Substitutions at a nanobody interface: working through a nitroreductase binder

The target is a nitroreductase from Mycobacteriales, an enzyme whose chain here may be one domain of a longer protein. The binder is a nanobody of 125 residues, numbered sequentially along the chain shown. All structures are modelled, and every effect on binding described below comes from a computed judgement of the interface, not from a laboratory measurement.

Target sequence: MAEKQTPFFISKIAKYLLKPMSQSNSWLYRRTGGRVMGSLGGRDLCLLTTIGRKSGQERTQALLYVADGDDVLLVAAQGGLPKNPMWLLNLRADPHVRIQRGPTTMPMIAHEVDDAERAELWPRLVKHYSGWGQYQSWTDRVIPVVRCTPA
Starting binder sequence: QVQLVESGGGSVQAGGSLRLSCAASGKIPSGPVRGWFRQAPGKEREGVAALSSVIGLTYYADSVKGRFTVSLDNAKNTVYLQMNSLKPEDTALYYCAAGPDPDALSLYPEYYDYWGQGTQVTVSA

The two are predicted to dock like this:
Amino acid sequence: MAEKQTPFFISKIAKYLLKPMSQSNSWLYRRTGGRVMGSLGGRDLCLLTTIGRKSGQERTQALLYVADGDDVLLVAAQGGLPKNPMWLLNLRADPHVRIQRGPTTMPMIAHEVDDAERAELWPRLVKHYSGWGQYQSWTDRVIPVVRCTPA
Amino acid sequence: QVQLVESGGGSVQAGGSLRLSCAASGKIPSGPVRGWFRQAPGKEREGVAALSSVIGLTYYADSVKGRFTVSLDNAKNTVYLQMNSLKPEDTALYYCAAGPDPDALSLYPEYYDYWGQGTQVTVSA
């Protein structure tokens, strides 16, 4: 399976994103709680909050996302490993999630798209971030795509 | 076998700075997410910062936002934590960690597979 060894060549651009955040105390930064200041080639992070399937407690992670109108698309790549990320397992158990983009947090309903919708979305997703295409090539698992819609 | 080794800890007065390093040896399978965690005496281990080396994005705990900066030197496979404006409440054993998902940054320990032994940071009033 993981036959390709992609060098971390691309990660050299990480230095452009690591400038310290301003000590500005705008209420938006305080309300966003650890918001990532990431915008790299039009790629942004959102904060996804799921309900832990075992604990019942909220779990918040910063994820790459793709906007589709009012919807949010997420890719459960797990770096091309043959297993699903915990956040996917959480939202399978309880699809009620919250997604924060910038200052705005919205309750949303998550669902995995079917094969036909995935086939339509996948080229757009890979154009947005080619790494997802690489991850898919490293695994026999069909990497799930999740569409989140406003609740 | 993967090894993560922290260094750069020490004692400093409040308002001071320290830079922690975390060198990784061995192959970390699809684990380009690096995290920094800390544990003060009598407290639970808490996430401080995370970085994806693949997409170059970072995520910080509120308590350190604006004061700490995580960075990576890919050539040396070493992640750094620059800690500025240190406060006594930053006193803790600091751990680096590595996780498998380059697209999801987490401050929760269960998302990380590999851990260092820790380096002590002590901030006096």
């Amino acid at each position: 399976m993981a036959e390709k060894q992609t060098p971390f060549f691309i990660s050299k651009i990480a230095k452009y994103l690591l400038k310290p955040m301003s000590q500005s105390n705008s209420w938006l930064y305080r309300r966003t709680g650890g918001r990532v200041m990431g915008s790299l080639g039009g790629r942004d992070l959102c904060l996804l909050t799921t309900i832990g399937r075992k604990s019942g407690q909220e779990r918040t992670q910063a994820l790459l996302y793709v906007a589709d109108g009012d919807d949010v698309l997420l890719v459960a790549a797990q770096g091309g490993l043959p297993k699903n990320p915990m956040w996917l397992l959480n939202l399978r158990a309880d699809p009620h999630v919250r997604i924060q983009r910038g200052p705005t947090t919205m309750p949303m309903i998550a669902h995995e798209v079917d094969d036909a919708e995935r086939a339509e979305l996948w080229p757009r997703l890979v154009k947005h971030y080619s790494g997802w295409g690489q991850y898919q090539s490293w695994t026999d698992r069909v990497i799930p795509v999740v569409r989140c819609t406003p609740a | 076998q993967v090894q993560l080794v922290e260094s750069g800890g020490g004692s400093v007065q409040a308002g001071g700075s320290l830079r922690l390093s975390c060198a990784a040896s061995g192959k970390i399978p699809s684990g380009p997410v690096r995290g920094w965690f800390r544990q003060a005496p009598g407290k639970e281990r808490e996430g401080v910062a995370a970085l994806s080396s693949v997409i170059g994005l970072t995520y910080y705990a509120d308590s350190v936002k604006g004061r700490f900066t995580v960075s990576l030197d890919n050539a040396k496979n070493t992640v750094y934590l620059q800690m500025n404006s240190l406060k006594p409440e930053d006193t803790a054993l600091y751990y680096c960690a590595a996780g498998p998902d380059p697209d999801a940054l987490s401050l929760y320990p269960e998302y990380y597979d590999y851990w260092g032994q820790g380096t002590q940071v002590t901030v006096s009033a």

The starting nanobody meets the target mainly through two loops. In CDR2, binder Ile55, Leu57 and Tyr59 face a largely nonpolar patch that includes target Leu45, Leu47, Ala62, Leu64 and Tyr129. In CDR3, the binder stretch from Pro100 to Tyr111 runs past target strand residues Arg59 to Ala62 and reaches Gln78, Gly79, Leu81, Met86, Trp132 and Tyr135. The site therefore mixes greasy surface with a few polar and charged groups. In each trial, substitutions are made on the running best, which changes only when a variant is predicted to be better.

1. Trial 1. What happens when serine 53 in CDR2 goes to alanine, and, in CDR3, proline 100 goes to phenylalanine, alanine 104 to serine and tyrosine 111 to aspartate?
Prediction: The set is favored by the calculation and becomes the running best. Binder Phe100 still rests against target Leu81, as Pro100 did. Ser104 gains a hydrogen bond to target Gln61, where Ala104 made only slight contact. Tyr111 gives up its contacts with target Gln61 and Met86, while Asp111 forms a salt bridge with target Arg59. Position 53 has no steady contact either way. The new polar and charged pairings may help, but the four changes cannot be separated.

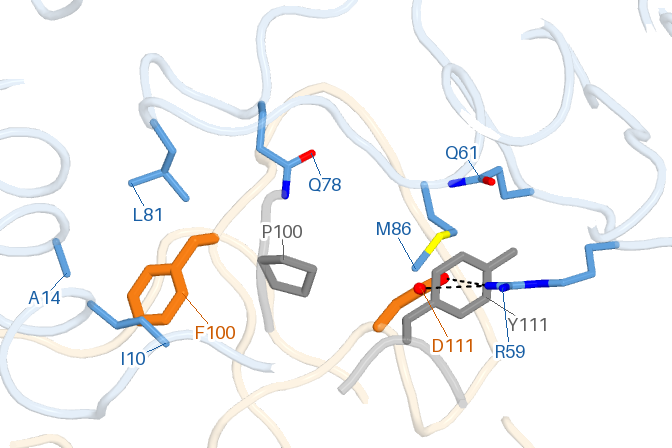
Tyrosine 111 to aspartate and proline 100 to phenylalanine, old side chains gray, new ones orange and target residues blue, including Arg59, Gln61, Leu81 and Met86. Dashes in these pictures mark polar contacts in a single prediction; a bond that most other predictions lack is treated as absent in the text.

2. Trial 2. What does trimming leucine 57, in CDR2, to alanine do?
Prediction: This single substitution comes out ahead in the prediction and is carried forward. Leu57 lies against target Leu45; Ala57 only grazes Leu45 and Gly38, so the gain does not come from its own contacts. Instead the pose shifts: binder Asp103 now hydrogen-bonds to target Tyr135 and binder Leu105 settles against target Ala62, though Ile55 loses target Tyr129. A likely inference is that a smaller side chain lets the neighboring loops settle better.

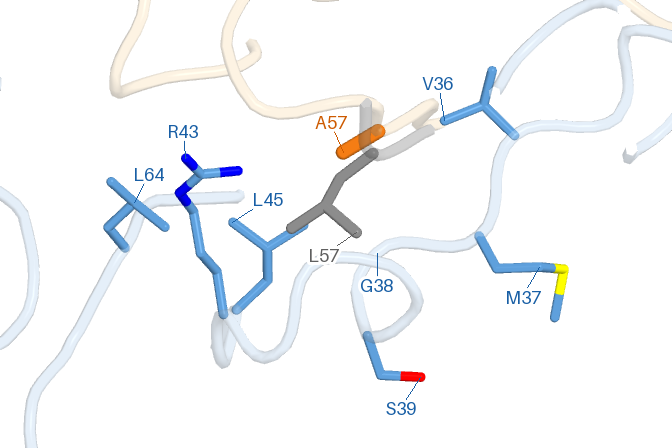
Leucine 57 to alanine, with target residues including Gly38, Leu45 and Leu64.

3. Trial 3. Can larger aromatic groups serve at two positions, with tyrosine 59 in CDR2 going to tryptophan and serine 104 in CDR3 to tyrosine?
Prediction: The pair is strongly disfavored by the calculation, and the running best stays. Before the change, binder Tyr59 rests against target Leu47 and Ala62, and Ser104 hydrogen-bonds to Gln61 and to the backbone of Ala62. Afterward the model finds no placement it can trust, so the new contacts cannot be read. Added bulk at one or both positions may be the problem, but the pair does not show which.

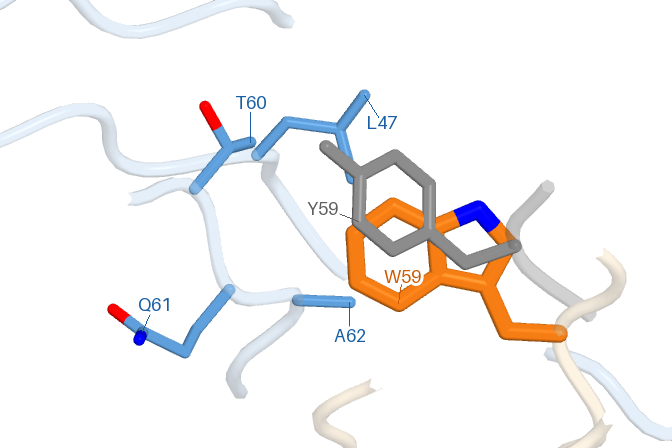
Tyrosine 59 to tryptophan, with target residues Leu47, Thr60, Gln61 and Ala62.

4. Trial 4. How does the interface respond when isoleucine 55 in CDR2 and aspartate 103 in CDR3 both become leucine?
Prediction: The predicted effect is positive, and both leucines join the running best. Binder Leu55 keeps target Leu64 and adds Leu45. Asp103 had hydrogen bonds to target Tyr129, Trp132 and Tyr135; Leu103 replaces them with nonpolar contact against the same three residues. The backbone hydrogen bond between position 103 and target Leu64 remains. Leucine probably suits these greasy and aromatic surroundings better than a charged side chain, although the two substitutions are tested together.

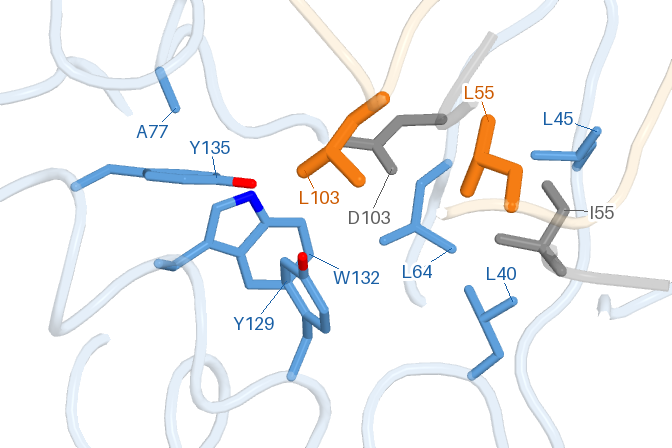
Aspartate 103 to leucine and isoleucine 55 to leucine, with target residues including Leu45, Leu64, Tyr129, Trp132 and Tyr135.

5. Trial 5. What follows when serine 30 in CDR1 becomes glycine and phenylalanine 100 in CDR3 becomes isoleucine?
Prediction: This pair comes out behind in the prediction, so the running best is unchanged. Binder Phe100 rests against target Leu81, whereas Ile100 makes only passing contact with Gln78. Position 30 touches the target lightly in both versions. As the pose moves, Tyr59 loses target Leu47, Leu103 loses Tyr135 and Leu105 loses Ala62, while Pro32 gains Ile10. Losing the broad aromatic ring at position 100 may contribute, but the glycine could too.

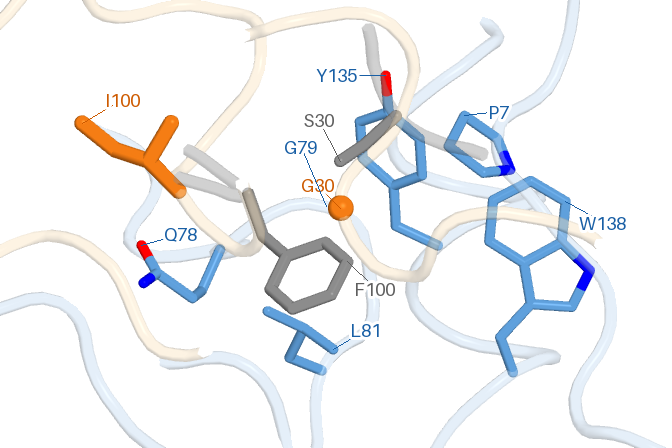
Serine 30 to glycine and phenylalanine 100 to isoleucine, with target residues including Gln78, Gly79, Leu81 and Trp138.

6. Trial 6. Do two conservative swaps matter, valine 54 to isoleucine in CDR2 and leucine 107 to valine in CDR3?
Prediction: Together they are heavily disfavored by the calculation and are not kept. Neither position holds much by itself: Val54 grazes target Leu40 and Tyr129, Ile54 grazes Ile13, and position 107 goes from no steady contact to a light touch on Leu28. The visible losses lie elsewhere, as binder Tyr59 leaves target Leu47 for Leu28 and Leu105 leaves Ala62. The contacts do not explain why such mild changes shift the pose, or which one is responsible.

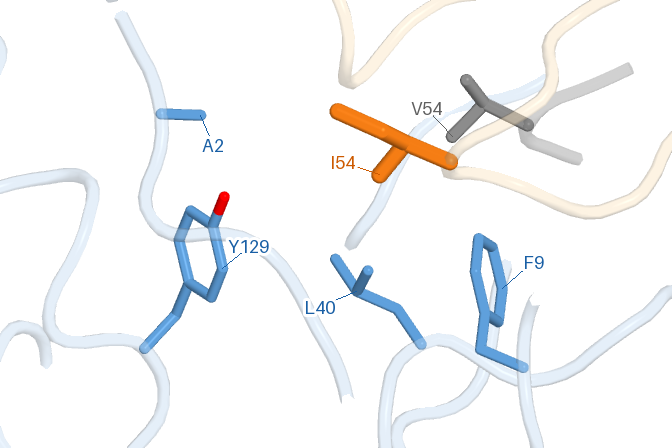
Valine 54 to isoleucine, with target residues Ala2, Phe9, Leu40 and Tyr129.

7. Trial 7. What if arginine 34 in CDR1 becomes isoleucine while glycine 56 in CDR2 becomes arginine?
Prediction: The pair is strongly favored by the calculation, and it becomes the running best. Binder Arg34 has no steady contact, but Ile34 rests against target Phe9. Gly56 gives up a hydrogen bond from its backbone to target Asn25, and Arg56 lies along Leu18 instead. The shifted pose also brings binder Val2 and Ala24 against target Phe8, and Pro29 against Trp138. A nonpolar side chain plausibly suits Phe9 better than a charged one, but the pair shares the credit.

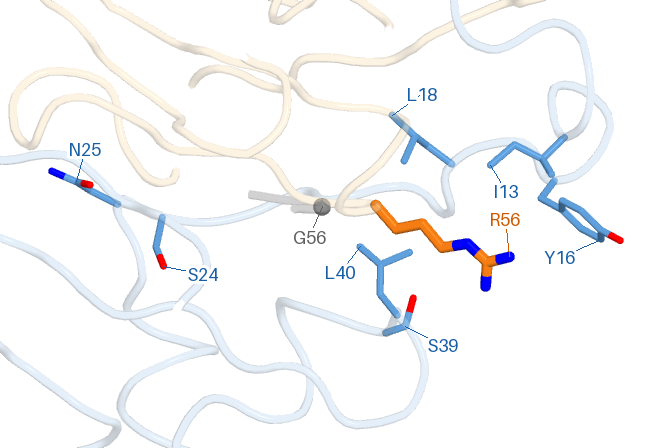
Glycine 56 to arginine, with target residues including Leu18, Ser24, Asn25 and Leu40.

8. Trial 8. Does the exact shape of the nonpolar side chain count when isoleucine 34, in CDR1, becomes leucine?
Prediction: The two versions come out level in the prediction, so isoleucine stays in the running best. Both side chains rest against target Phe9, and no other contact changes. Since isoleucine and leucine are similar in size and equally nonpolar, the likely inference is that this spot asks for greasy character more than for one particular branching pattern.

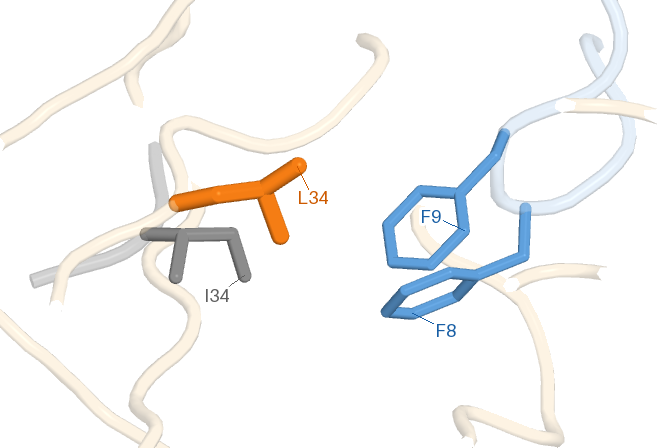
Isoleucine 34 to leucine, with target residues Phe8 and Phe9.

9. Trial 9. What is the result of four substitutions at once: glycine 31 to tyrosine and proline 32 to methionine in CDR1, arginine 56 to tryptophan in CDR2, and alanine 98 to valine in CDR3?
Prediction: The predicted effect is strongly negative, and the running best holds. Binder Trp56 touches more of the target than Arg56 did, adding Pro20, Met21 and Leu40 to Leu18. Elsewhere, Pro32 loses target Phe8 and Phe9 on becoming methionine, Tyr31 merely brushes Pro7, and Val98 finds nothing steady. Binder Val2 and Ala24 also leave Phe8, and Pro29 leaves Trp138. Extra contact at position 56 evidently does not offset the rest, though no single culprit can be named.

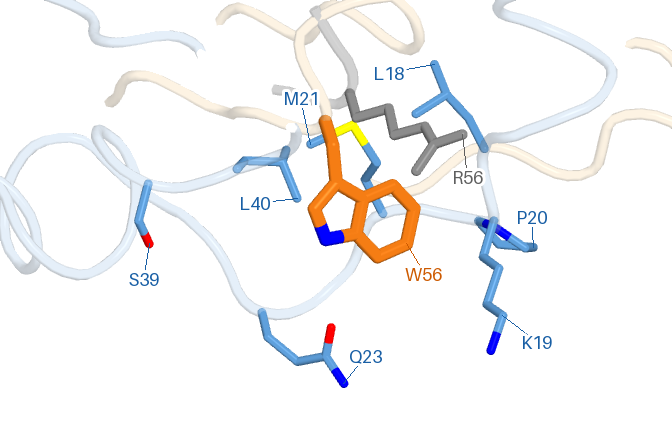
Arginine 56 to tryptophan, with target residues including Leu18, Pro20, Met21 and Leu40.

10. Trial 10. Is there any effect when alanine 57 becomes serine and tyrosine 59 becomes phenylalanine, both in CDR2?
Prediction: Almost none; the pair is neither favored nor disfavored by the calculation, and the running best is kept. Ser57 gains a hydrogen bond to the backbone of target Gly38, where Ala57 had only light contacts. Phe59 keeps target Leu47 but loses the contacts Tyr59 makes with Gln61 and Ala62. The gain and the loss may offset each other, or each may matter little.

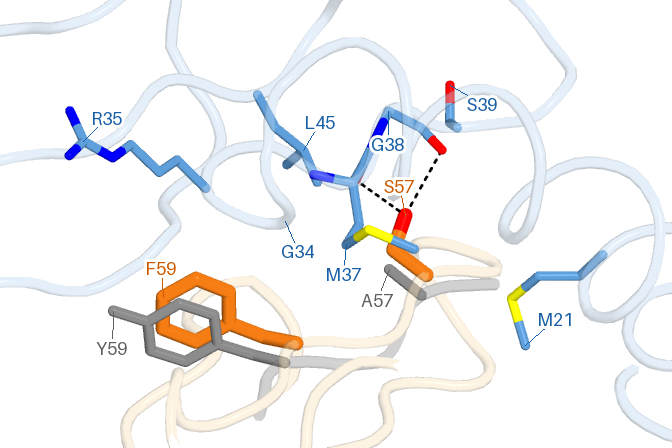
Tyrosine 59 to phenylalanine and alanine 57 to serine, with target residues including Met21, Gly38 and Leu45.

11. Trial 11. What does a negative charge do at alanine 57 in CDR2, when it becomes aspartate?
Prediction: It comes out far behind in the prediction and is set aside. Ala57 sits lightly among target Met21, Met37 and Leu45; Asp57 grazes only Arg30 and Leu45, without a salt bridge. The pose shifts, and binder Val2, Ala24 and Pro29 lose target Phe8 and Trp138, despite new contacts from Pro102 and Ser104. A charged group is probably a poor match for this mostly nonpolar pocket.

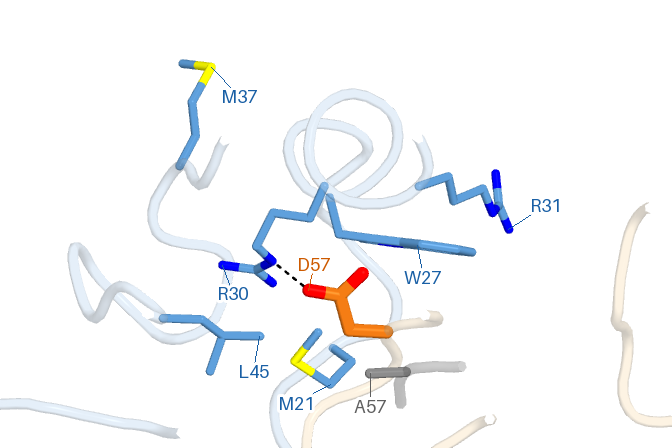
Alanine 57 to aspartate, with target residues including Met21, Arg30, Met37 and Leu45.

12. Trial 12. How do four CDR3 substitutions fare together: leucine 103 to valine, tyrosine 108 to tryptophan, glutamate 110 to asparagine and aspartate 113 to serine?
Prediction: The set is strongly disfavored by the calculation, leaving the running best in place. Val103 loses target Trp132 but keeps Leu64 and Tyr129. Trp108 still rests against Arg59 but drops the hydrogen bond to the backbone of Thr60. Two salt bridges vanish, binder Glu110 with target Arg59 and binder Asp113 with target Lys83. Removing both negative charges likely hurts, but its share cannot be isolated.

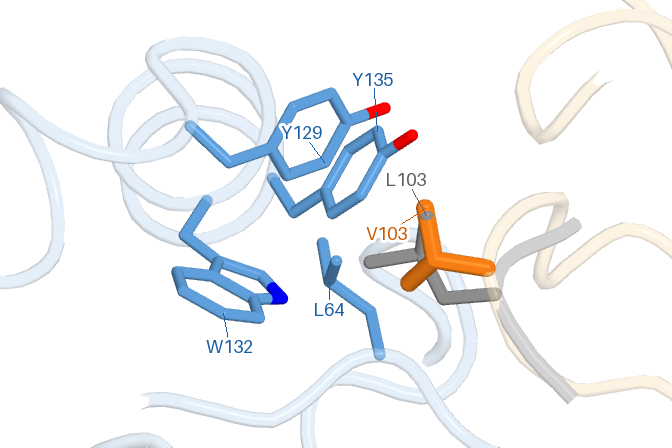
Leucine 103 to valine, with target residues Leu64, Tyr129, Trp132 and Tyr135.

13. Trial 13. What comes of serine 52 to asparagine and alanine 57 to valine in CDR2, combined with phenylalanine 100 to leucine and serine 104 to phenylalanine in CDR3?
Prediction: The combination falls far behind in the prediction, and nothing is carried forward. The model no longer commits to a binding arrangement, so only the old contacts can be described: Phe100 against target Leu81, Ser104 hydrogen-bonded to Gln61, Ala57 lightly placed near Met21, Met37 and Leu45, and Ser52 without steady contact. Phe104 cannot replace serine's side-chain hydrogen bond, which may be one factor among four.

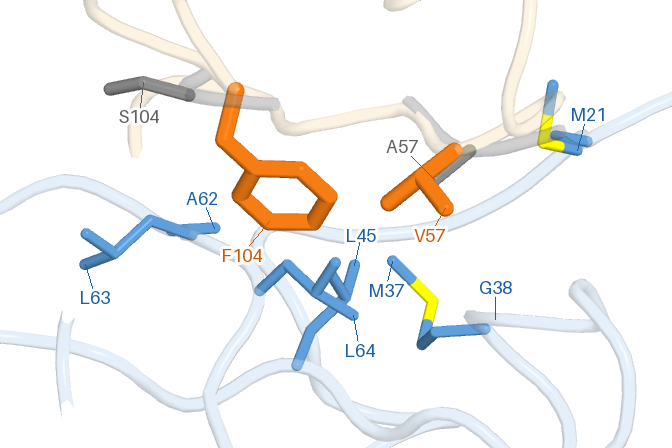
Serine 104 to phenylalanine and alanine 57 to valine, laid onto the earlier design's pose, with target residues including Met21, Leu45, Ala62 and Leu64.

14. Trial 14. What happens when leucine 105 becomes arginine and tyrosine 108 becomes phenylalanine, both in CDR3?
Prediction: The predicted effect is strongly negative, and the running best remains. Leu105 pairs backbone to backbone with target Ala62 and rests its side chain there; Tyr108 lies against Arg59 and hydrogen-bonds to the backbone of Thr60. With both changed, no trustworthy placement emerges. A positive charge beside Ala62 and the loss of tyrosine's hydroxyl are both plausible causes, and the trial does not divide them.

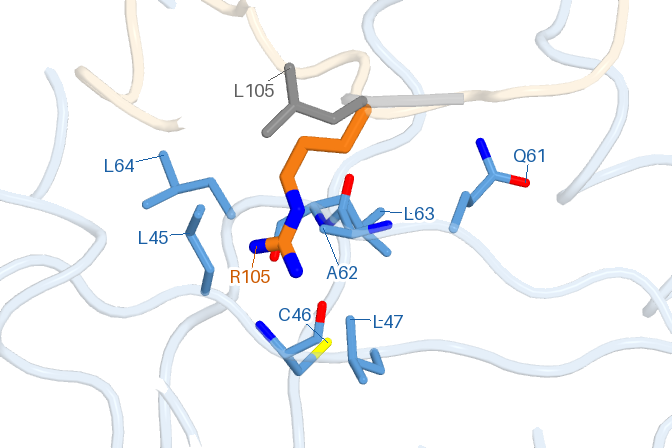
Leucine 105 to arginine, laid onto the earlier design's pose, with target residues including Leu47, Gln61, Ala62 and Leu64.

15. Trial 15. Does CDR3 accept aspartate 101 to glutamate alongside tyrosine 108 to aspartate?
Prediction: This pair is heavily disfavored by the calculation and is not adopted. Asp101 rests against target Gln78, while Glu101 spreads into slight contacts with Gln78, Pro85 and Trp87. Asp108 only skims Arg59 and loses the hydrogen bond to the backbone of Thr60. Binder Val2 also leaves Phe8, and Ser30 leaves Gly79 and Tyr135. Losing the tyrosine ring and hydroxyl probably matters, but the glutamate is not cleared of blame.

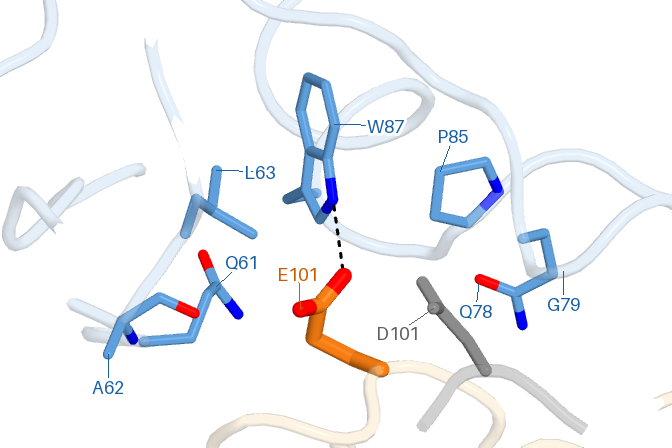
Aspartate 101 to glutamate, with target residues including Gln61, Gln78, Pro85 and Trp87.

16. Trial 16. What does arginine do in place of glycine 26, at the start of CDR1?
Prediction: It comes out behind in the prediction, so glycine stays. Gly26 lightly touches target Phe8, but Arg26 has no steady contact. With the shifted pose, binder Val2 and Ala24 lose Phe8, and Pro29 loses Trp138. A large charged side chain is likely a poor neighbor for this nonpolar patch.

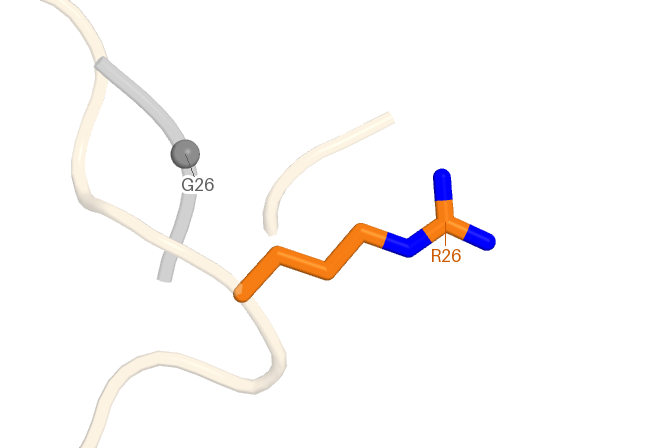
Glycine 26 to arginine, with the old binder laid onto the new pose and no target residue close enough to be drawn.

17. Trial 17. How much depends on the side chain of serine 104, in CDR3, when it is cut back to glycine?
Prediction: A great deal, for the variant is strongly disfavored by the calculation and the running best stands. Ser104 hydrogen-bonds to target Gln61; Gly104 only brushes Ala62 and Leu63. Binder Pro102 gains Gly79 and Tyr135, but Val2 and Ala24 lose Phe8 and Pro29 loses Trp138. Glycine has no side chain to make the hydrogen bond, which probably accounts for part of the loss.

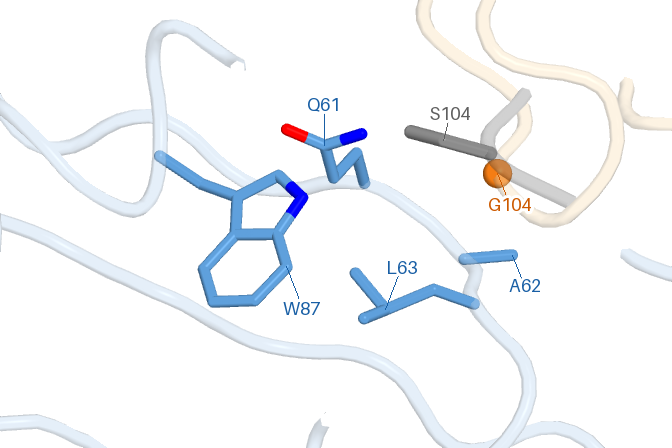
Serine 104 to glycine, with target residues Gln61, Ala62, Leu63 and Trp87.

18. Trial 18. Where do lysine 27 to serine in CDR1 and leucine 103 to arginine in CDR3 lead?
Prediction: They lead to a result far behind the running best, which is retained. Arg103 keeps target Leu64 and Tyr129 and adds a hydrogen bond to Tyr135, but loses Trp132. Position 27 has only slight contact before and after. Binder Pro29 and Ser30 lose Trp138 and Tyr135, and Asn77 loses its hydrogen bond to the backbone of Phe8. Charge among these aromatic groups may be costly, even with a new hydrogen bond, though lysine 27 changes too.

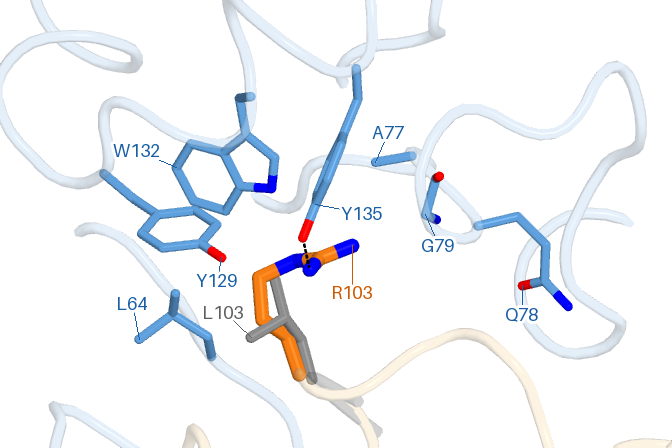
Leucine 103 to arginine, with target residues including Leu64, Tyr129, Trp132 and Tyr135.

The overall best is the running best set in trial 7, and it is predicted to be far better than the starting design.

Final binder sequence: QVQLVESGGGSVQAGGSLRLSCAASGKIPSGPVIGWFRQAPGKEREGVAALSAVLRATYYADSVKGRFTVSLDNAKNTVYLQMNSLKPEDTALYYCAAGFDPLSLSLYPEDYDYWGQGTQVTVSA

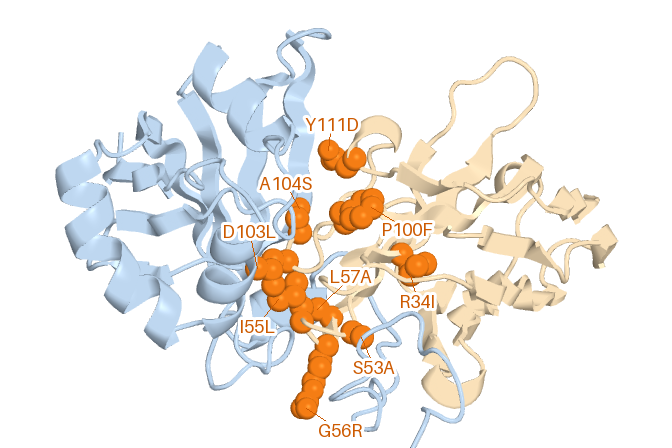
The whole final complex, target pale blue and binder pale orange, with side chains that differ from the start shown as orange spheres.

What this target wants from a binder

The predictions favor a nonpolar core in CDR2 and CDR3. Leucine at 55 and 103 sits well among target Leu45, Leu64, Tyr129 and Trp132; valine and arginine at 103 both appear in losing sets, though never alone. Leucine at 105 belongs against Ala62, and phenylalanine at 100 against Leu81. Position 59 seems to accept tyrosine or phenylalanine, while tryptophan appears only in a losing pair.

Position 57 is best kept small and uncharged. Alanine beats leucine, and aspartate fails on its own; serine appears tolerated in a pair, and valine falls within a losing set.

Polar groups are favored where they have a definite partner. Serine 104, facing Gln61, has the clearest support, because glycine alone costs so much. Tyrosine 108 bonds to the backbone of Thr60, and every set that replaces it does much worse. Glutamate 110 and aspartate 113 pair with target Arg59 and Lys83, so negative charge looks useful there, though they were only changed together. The salt bridge that Asp111 first makes with Arg59 is not among the final contacts, so its continuing role is unclear.

Around target Phe8 and Phe9, the predictions favor a nonpolar residue at 34, where isoleucine and leucine are equivalent, and glycine rather than arginine at 26. Arginine 56, resting along Leu18, arrived in a strongly favored pair, but its own share is unknown.

The main things to avoid are charge in the greasy pockets, bulk at positions 57 and 104, and loss of the polar partners at the CDR3 edge. A last caution is that extra contact at one residue does not guarantee a better prediction, since a small substitution can shift the whole pose.